# Tuning a helical minibinder against a response regulatory domain

The target was a response regulatory domain-containing protein: MKTVFTTGEAAKICKVSQQTIIRCFDNGQLKGFRVPGSRFRRIPREALYKFMKDNGIPTDALESGKRKVLLVDDDAELVEVILAVLNEDGRFEVRVAANGFDAGMMVKEYRPDLIVLDVMLPDINGREVCHRVRADNTLEDVRIICMSGMVEEDKIQELKLSGADDFIRKPFDIDELIERMCVQLEIEPSTAA

The starting design was a minibinder of 63 residues: MDIYAELIIRQFRYLIRLIRELINSRGMSGREREQLIRKIEMFYRVLTSLVIRLIARLRRRAQ

Here is the predicted structure of the unmutated complex.
Amino acid sequence: MKTVFTTGEAAKICKVSQQTIIRCFDNGQLKGFRVPGSRFRRIPREALYKFMKDNGIPTDALESGKRKVLLVDDDAELVEVILAVLNEDGRFEVRVAANGFDAGMMVKEYRPDLIVLDVMLPDINGREVCHRVRADNTLEDVRIICMSGMVEEDKIQELKLSGADDFIRKPFDIDELIERMCVQLEIEPSTAA
Amino acid sequence: MDIYAELIIRQFRYLIRLIRELINSRGMSGREREQLIRKIEMFYRVLTSLVIRLIARLRRRAQ
Repeated sequence: MKTVFTTGEAAKICKVSQQTIIRCFDNGQLKGFRVPGSRFRRIPREALYKFMKDNGIPTDALESGKRKVLLVDDDAELVEVILAVLNEDGRFEVRVAANGFDAGMMVKEYRPDLIVLDVMLPDINGREVCHRVRADNTLEDVRIICMSGMVEEDKIQELKLSGADDFIRKPFDIDELIERMCVQLEIEPSTAA
Repeated sequence: MDIYAELIIRQFRYLIRLIRELINSRGMSGREREQLIRKIEMFYRVLTSLVIRLIARLRRRAQ
């Protein structure tokens, strides 16, 4: 269950403009906080719920919704397996880009909550994708997990400086990937019975 | 057929193909060979995960 929202997410849930949410946040009608060292506004779930009830907005949208994931990897066989497992899980809506150019277009169109990104893409370095996402403040809430076979510490540092939120080394277990996805998306990890 | 069962069969065939490519790697650079080995390792883990998931699903249906 998502516990904190951006102004863009709140606007979609409330079916109002983002500027309306920003105005309500700034005038105190919608309680929240700003991320330290940043101008990004954050709206706790309980505050959004109260705001919706106070304004007669149906709360149904706040109680559901699959998390949007953009998977960027040119390995079609790996993509097929990850897709099958994530779709069977049921908590994720997944779209795929096989290269950096398509990823760049899809990030803006699909507006994912999380990007799972292979750093070794056929057209550009995955670091460039991180740079492009972080340069667009309308994508401030997008989380990025990088996948790589590289183990060098300086390469990992470059990815973190470019805006990656987490890193997973290939080869990895799919359960490890799901766990890291849940951490970044702030949802409770599944446990097998 | 269970979706994991179909994936397991296809991934098994793919893993066999990767191993054959490694065996026939005459002229492959050391870097290319290492990349192929890492891919084999990745798909071994993929296959293992799919088998575990299939078994779990089958056990749930038997109850």

The site on the target centered on a helix running through Glu77, Leu78, Glu80, Val81, Ala84, Val85 and Glu88, with Ile174, Asp175 and Ile178 in another helix nearby. Loops supplied Asp75, Met120, Gly149, Met150 and the stretch from Lys170 to Asp173. The binder met this mix of acidic and nonpolar groups with two helices. Throughout, residues numbered up to 63 belong to the binder, and higher numbers belong to the target.

Every structure and effect described here was computed, not measured. Each variant was built on the working design, meaning the best one so far, and judged against it.

## The binder's second helix

The first substitution was Arg53→Tyr. The arginine lay against the target's Val85 and formed a salt bridge with Asp175. With tyrosine in its place, the design became a much weaker binder in the prediction. The ring touched Val85 and Glu88, but the link to Asp175 was gone. Arginine offers both a greasy stalk and a charged tip, and tyrosine probably replaced only the first.

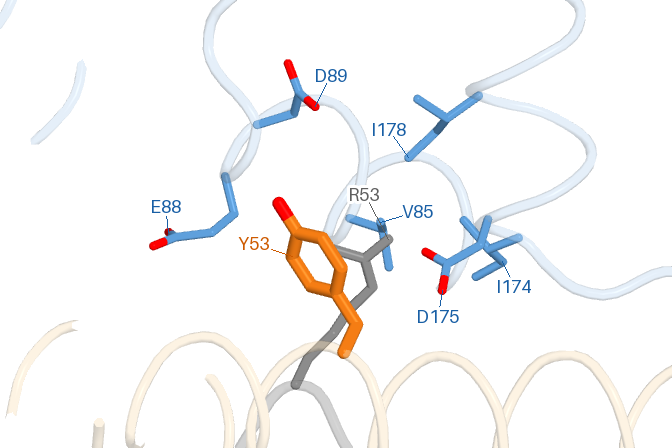
Arg53→Tyr near the target's Val85, Glu88 and Asp175, with the old side chain in gray, the new one in orange and target residues in blue. The close-ups each come from a single predicted structure, whose polar contacts are dashed; a bond that most other predictions lack is treated as absent in the text.

Met42→Asp changed a residue nestled among Leu78, Lys170, Pro171 and Phe172. Predicted binding fell sharply. Aspartate reached only Lys170, and the binder's neighboring Glu41 lost touch with Pro171. A short, charged side chain is costly to remove from water, and it likely left this largely nonpolar patch poorly filled.

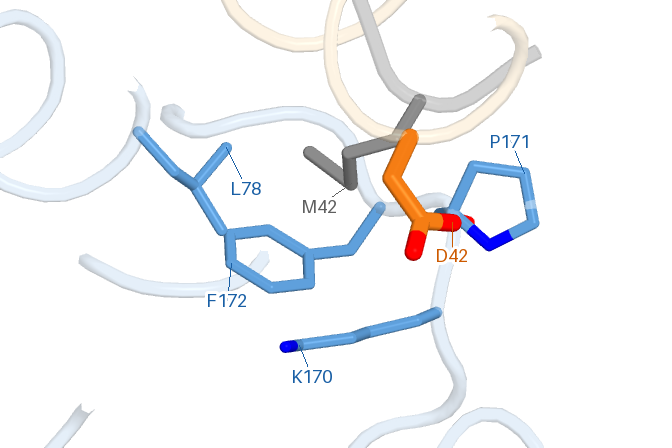
Met42→Asp with the target's Leu78, Lys170, Pro171 and Phe172.

Lys39→Ile replaced a lysine that only grazed Asp75. Swapped into the working design, it impaired modelled binding. Isoleucine was just as marginal a partner for Asp75, while contacts elsewhere shifted in both directions. Removing a positive charge near an acidic surface may have mattered, but the contacts offered no clear explanation.

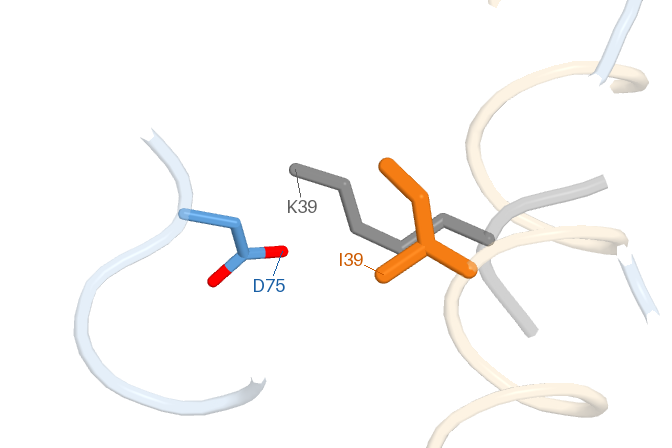
Lys39→Ile beside the target's Asp75.

## Around the target's Glu77 helix

On the binder's first helix, Leu7→Tyr enlarged a side chain that rested on Glu80. Introducing it greatly decreased the predicted affinity. The complex could no longer be modelled with confidence, so there were no reliable new contacts to read. One possibility is that an aromatic ring was too bulky at this spot.

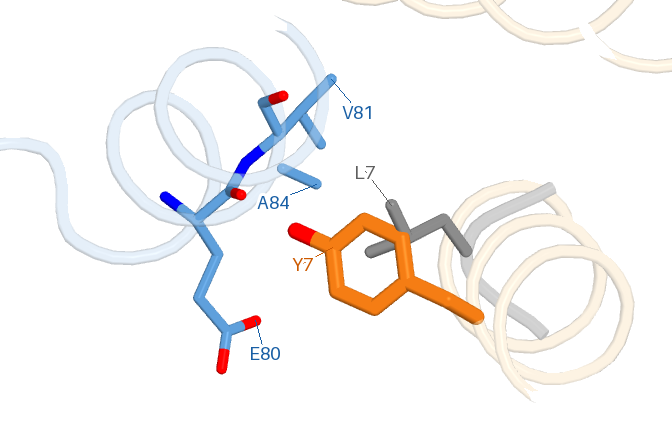
Leu7→Tyr with the target's Glu80, Val81 and Ala84.

The next variant paired Gln11→Tyr with Tyr14→Arg. The glutamine hydrogen-bonded to Glu77 and touched Val81, while the tyrosine lay against Glu77. Together, the substitutions were predicted to reduce affinity. Tyr11 made hydrogen bonds to the backbone of Glu77 and Leu78, but Arg14 hardly reached Glu77, and the binder's Phe43 came away from Asp75 and Leu78. The new bonds may not have repaid the lost packing, though neither substitution could be blamed individually.

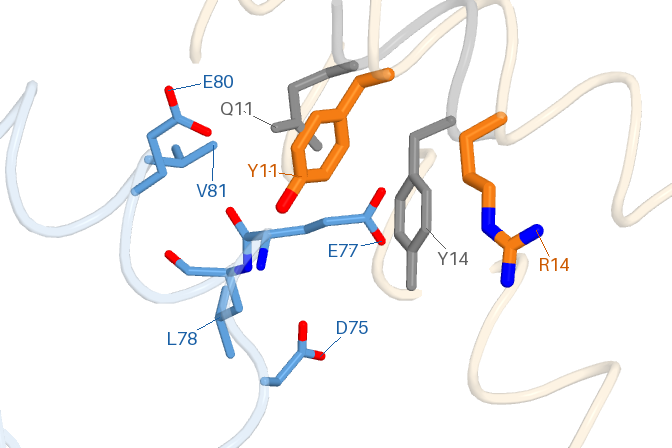
Gln11→Tyr and Tyr14→Arg with the target's Asp75, Glu77, Leu78 and Val81.

Tyr4→Arg came together with Phe43→Ser. Tyr4 leaned on Glu88, and Phe43 covered Asp75, Glu77 and Leu78. Once both were in, the modelled binder was far weaker. Arg4 gained a salt bridge with Glu88, whereas Ser43 made no lasting contact with the target. Removing the ring at 43 is a plausible cause, but the pairing left that unproven.

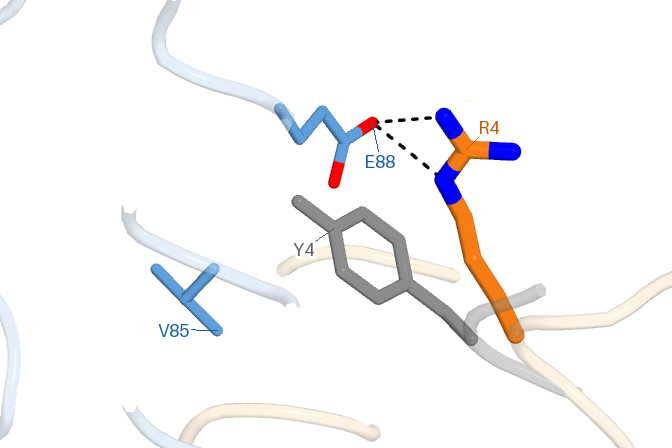
Tyr4→Arg near the target's Val85 and Glu88.

## Beside Asp173 and Asp175

Arg45→Phe altered a residue that lay along Pro171 and Phe172 and paired its charge with Asp173. Computed binding went down. Phenylalanine kept both packing partners but could not form the salt bridge, and Glu41 slipped off Pro171. The binder's Ser49 picked up a hydrogen bond to Asp173, apparently too little to compensate. A polar, positive side chain seemed to suit this acidic edge better than a ring.

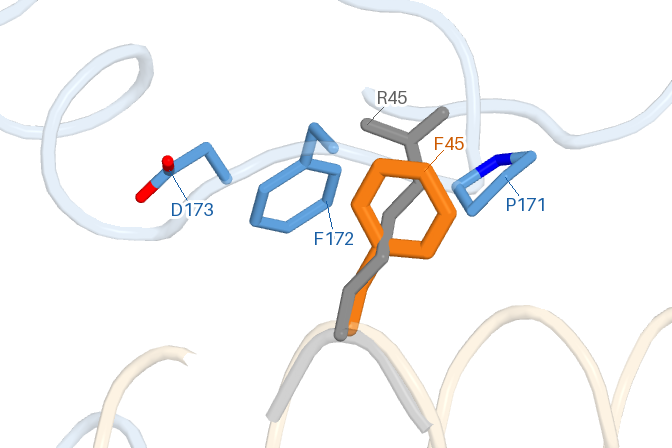
Arg45→Phe with the target's Pro171, Phe172 and Asp173.

Arg53→Phe returned to the arginine spanning Val85 and Asp175. In the working design, this change severely impaired predicted binding. The ring touched Glu88 and neither of the original partners. As with tyrosine, the likely problem was that an uncharged aromatic group could not serve Asp175, and this one also gave up Val85.

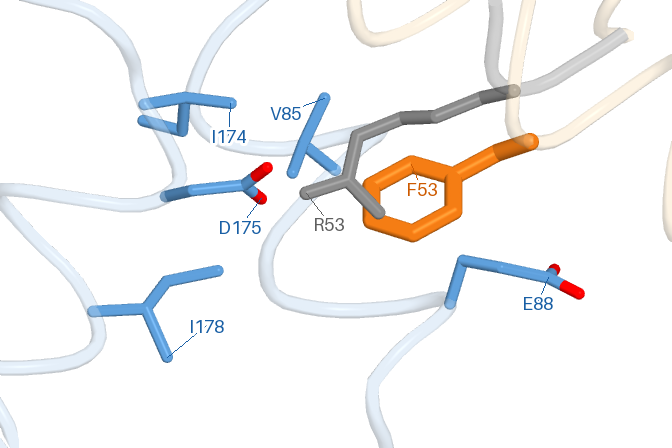
Arg53→Phe with the target's Val85, Glu88 and Asp175.

## From Asp75 across to Val85

Phe43→His exchanged the ring that sat on Asp75, Glu77 and Leu78. Introducing histidine increased the predicted affinity, and this variant became the working design. His43 still packed against Glu77 and Leu78, and it added a hydrogen bond to Asp75. Nearby, the binder's Arg10 gained a salt bridge with Glu77, Gln11 moved its hydrogen bond to that residue's backbone, and Tyr4 reached Val85. Histidine probably suited this spot because it offers both a flat face for leucine and a hydrogen-bond donor for aspartate.

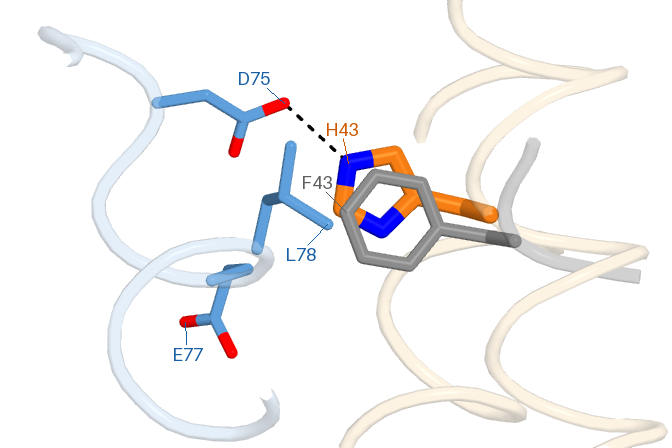
Phe43→His with the target's Asp75, Glu77 and Leu78.

With His43 in place, Leu7→Phe was combined with Arg53→Lys. The leucine touched Glu80, and the arginine still held Val85 and Asp175. The pair proved strongly affinity-reducing in the model. Phe7 spread over Glu80, Val81 and Ala84, and Lys53 kept the salt bridge but left Val85. Tyr4 also lost Val85 and Glu88. The larger ring may have displaced the first helix, or lysine may have been an incomplete stand-in for arginine. The two effects could not be separated.

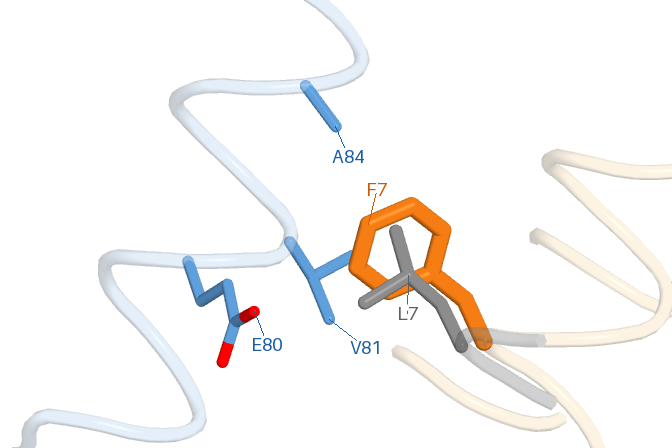
Leu7→Phe with the target's Glu80, Val81 and Ala84.

Another variant joined Glu34→Met to the reversal His43→Phe. Glu34 had no stable partner on the target, while His43 bonded to Asp75 and touched Glu77 and Leu78. The design became a weaker predicted binder. Met34 found no partner either, and Phe43 packed as it originally had, without the hydrogen bond. The salt bridge from Arg10 to Glu77 also disappeared. This agreed with the earlier benefit of histidine, although position 34 may have contributed.

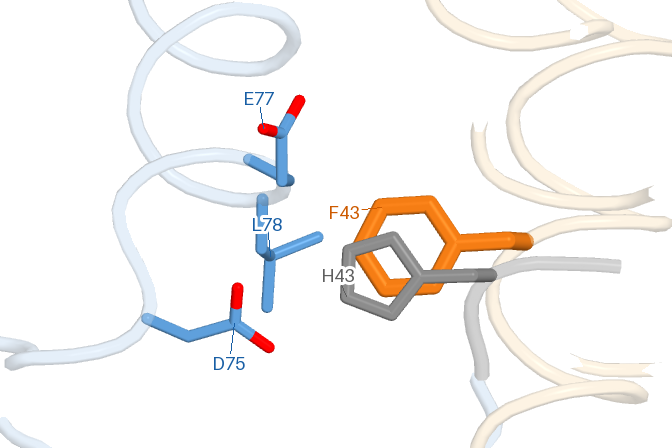
His43→Phe with the target's Asp75, Glu77 and Leu78.

Gln11→Leu and Arg53→Gln were then tried together. Gln11 bonded to the Glu77 backbone and touched Val81, and Arg53 bridged Val85 and Asp175. Expected binding moved downward. Leu11 retained only Val81, while Gln53 made a neutral hydrogen bond to Asp175 and no longer touched Val85. Each position surrendered a polar or charged interaction, so either could have caused the decline.

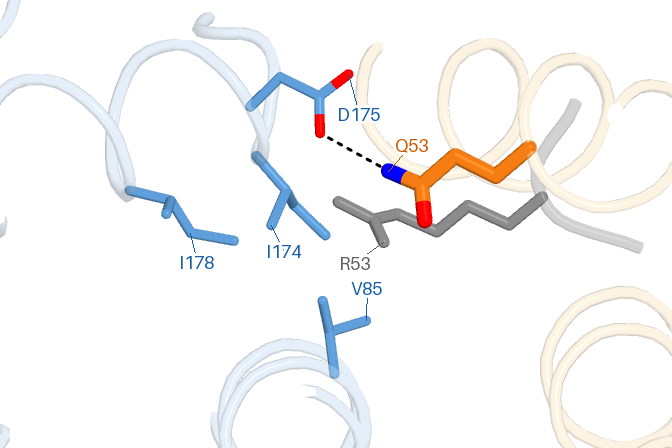
Arg53→Gln with the target's Val85, Ile174, Asp175 and Ile178.

## The target's loops and the flanks of the site

Met42→Tyr put a ring where methionine contacted Leu78, Lys170, Pro171 and Phe172. The swap badly impaired modelled binding. Tyrosine touched all the same residues, but the binder's Arg38 lost its hold on Gly149, including a backbone hydrogen bond, and Tyr4 left Val85. The rigid ring may have nudged the binder out of position. Taken with the aspartate result, this suggested a need for a flexible, nonpolar side chain of about methionine's size.

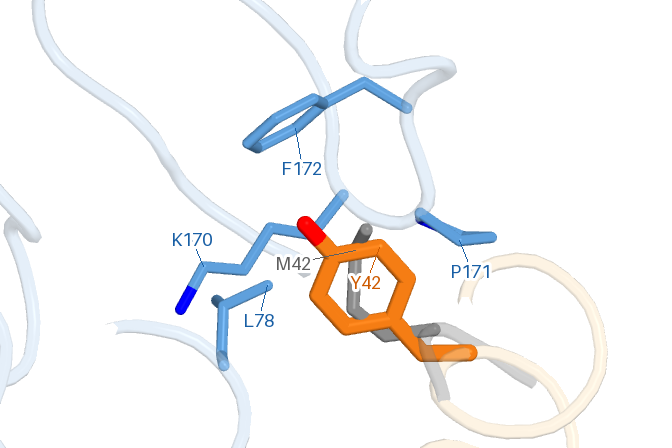
Met42→Tyr with the target's Leu78, Lys170, Pro171 and Phe172.

Ser49→Asn lengthened a residue that just brushed Ile174. It left the predicted affinity essentially unchanged and was not kept. Asparagine hydrogen-bonded to Asp173 and to the backbone of Ile174, and also packed against Ile174. These groups can bond to water as well, which may be why the extra contacts brought no clear gain.

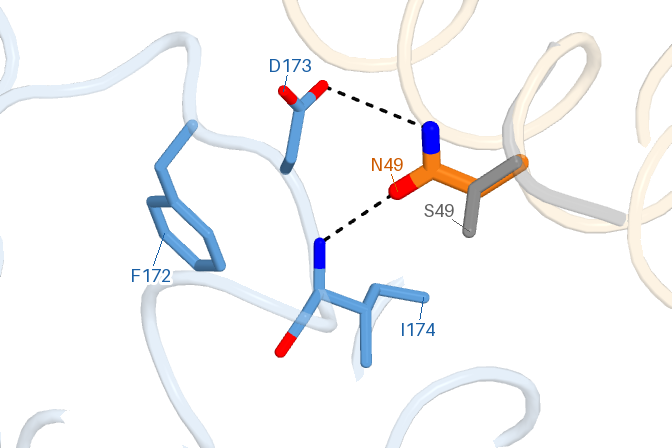
Ser49→Asn with the target's Phe172, Asp173 and Ile174.

Arg10→Lys changed a residue that formed salt bridges with both Glu77 and Glu80. The substitution was roughly neutral for computed affinity, and arginine stayed. Lysine paired with Glu80 alone. A positive charge near these glutamates may have been enough, with the exact pairing of little importance.

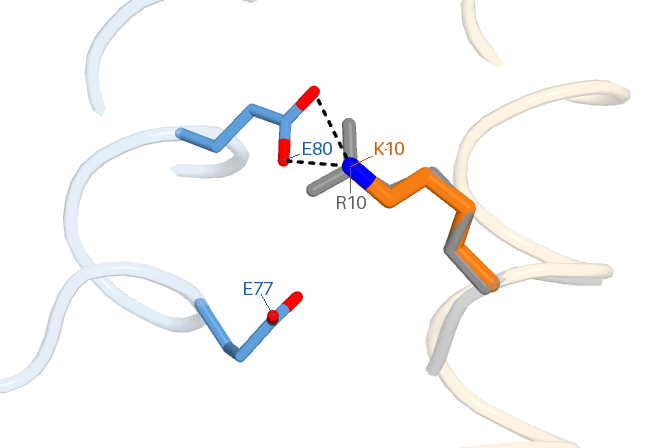
Arg10→Lys with the target's Glu77 and Glu80.

Arg38→Ile was introduced alongside Tyr44→Glu. Arg38 hydrogen-bonded to the Gly149 backbone and lay against Gly149 and Met150, while Tyr44 had no consistent target contact. With both substitutions, the design became a tighter predicted binder and took over as the working design. Ile38 gave up the hydrogen bond but packed on Gly149, Met150 and Lys170, and the binder's Glu34 also reached Met150. Arg45 lost its salt bridge with Asp173, so that pairing was apparently dispensable here. A compact nonpolar group may fit this loop better than arginine. Glu44 made no steady contact, but an indirect contribution could not be excluded.

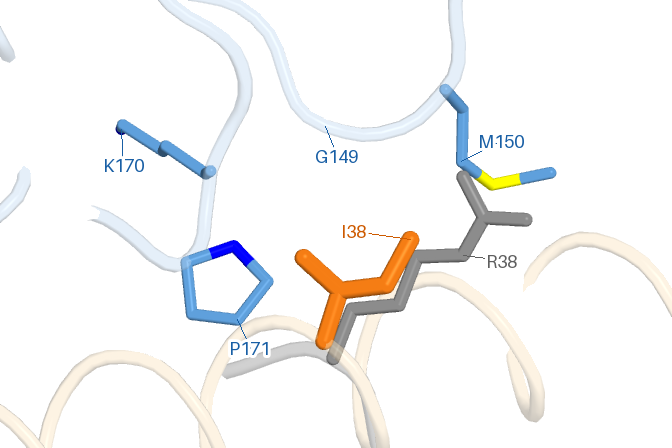
Arg38→Ile with the target's Gly149, Met150, Lys170 and Pro171.

## What the target wants from a binder

The best design carried Phe43→His, Arg38→Ile and Tyr44→Glu. Its interface was modelled with confidence, and it was predicted to bind far better than the starting design.

Its sequence was: MDIYAELIIRQFRYLIRLIRELINSRGMSGREREQLIIKIEMHERVLTSLVIRLIARLRRRAQ

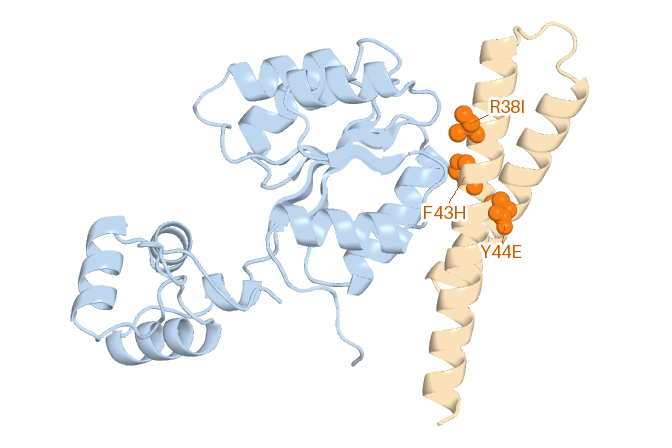
The whole final complex, with the target in pale blue, the binder in pale orange and the side chains that differ from the start as orange spheres.

The predictions favored a nonpolar center with well-placed polar groups around it. On the binder's second helix, that meant flexible Met42 against the target's Leu78, Pro171 and Phe172, with Val46 and Leu50 covering Val81. Position 43 did best as histidine, a ring that could also bond to Asp75. Position 53 did best as arginine, reaching both Val85 and Asp175. Isoleucine at 38 sat well against Met150, though it was only tested together with Glu44.

On the first helix, Tyr4, Gln11 and Tyr14 lined the target's Glu77 helix, and position 10 accepted either arginine or lysine. The predictions also favored keeping Lys39 and Arg45 over the nonpolar replacements tried.

The changes to avoid were aromatic rings at 42 or 53 and a short acid at 42, and probably also a large ring at 7 or a very small residue at 43. Extra contacts did not by themselves improve predicted binding, which seemed to depend more on matching each side chain's size and polarity to the patch beneath it.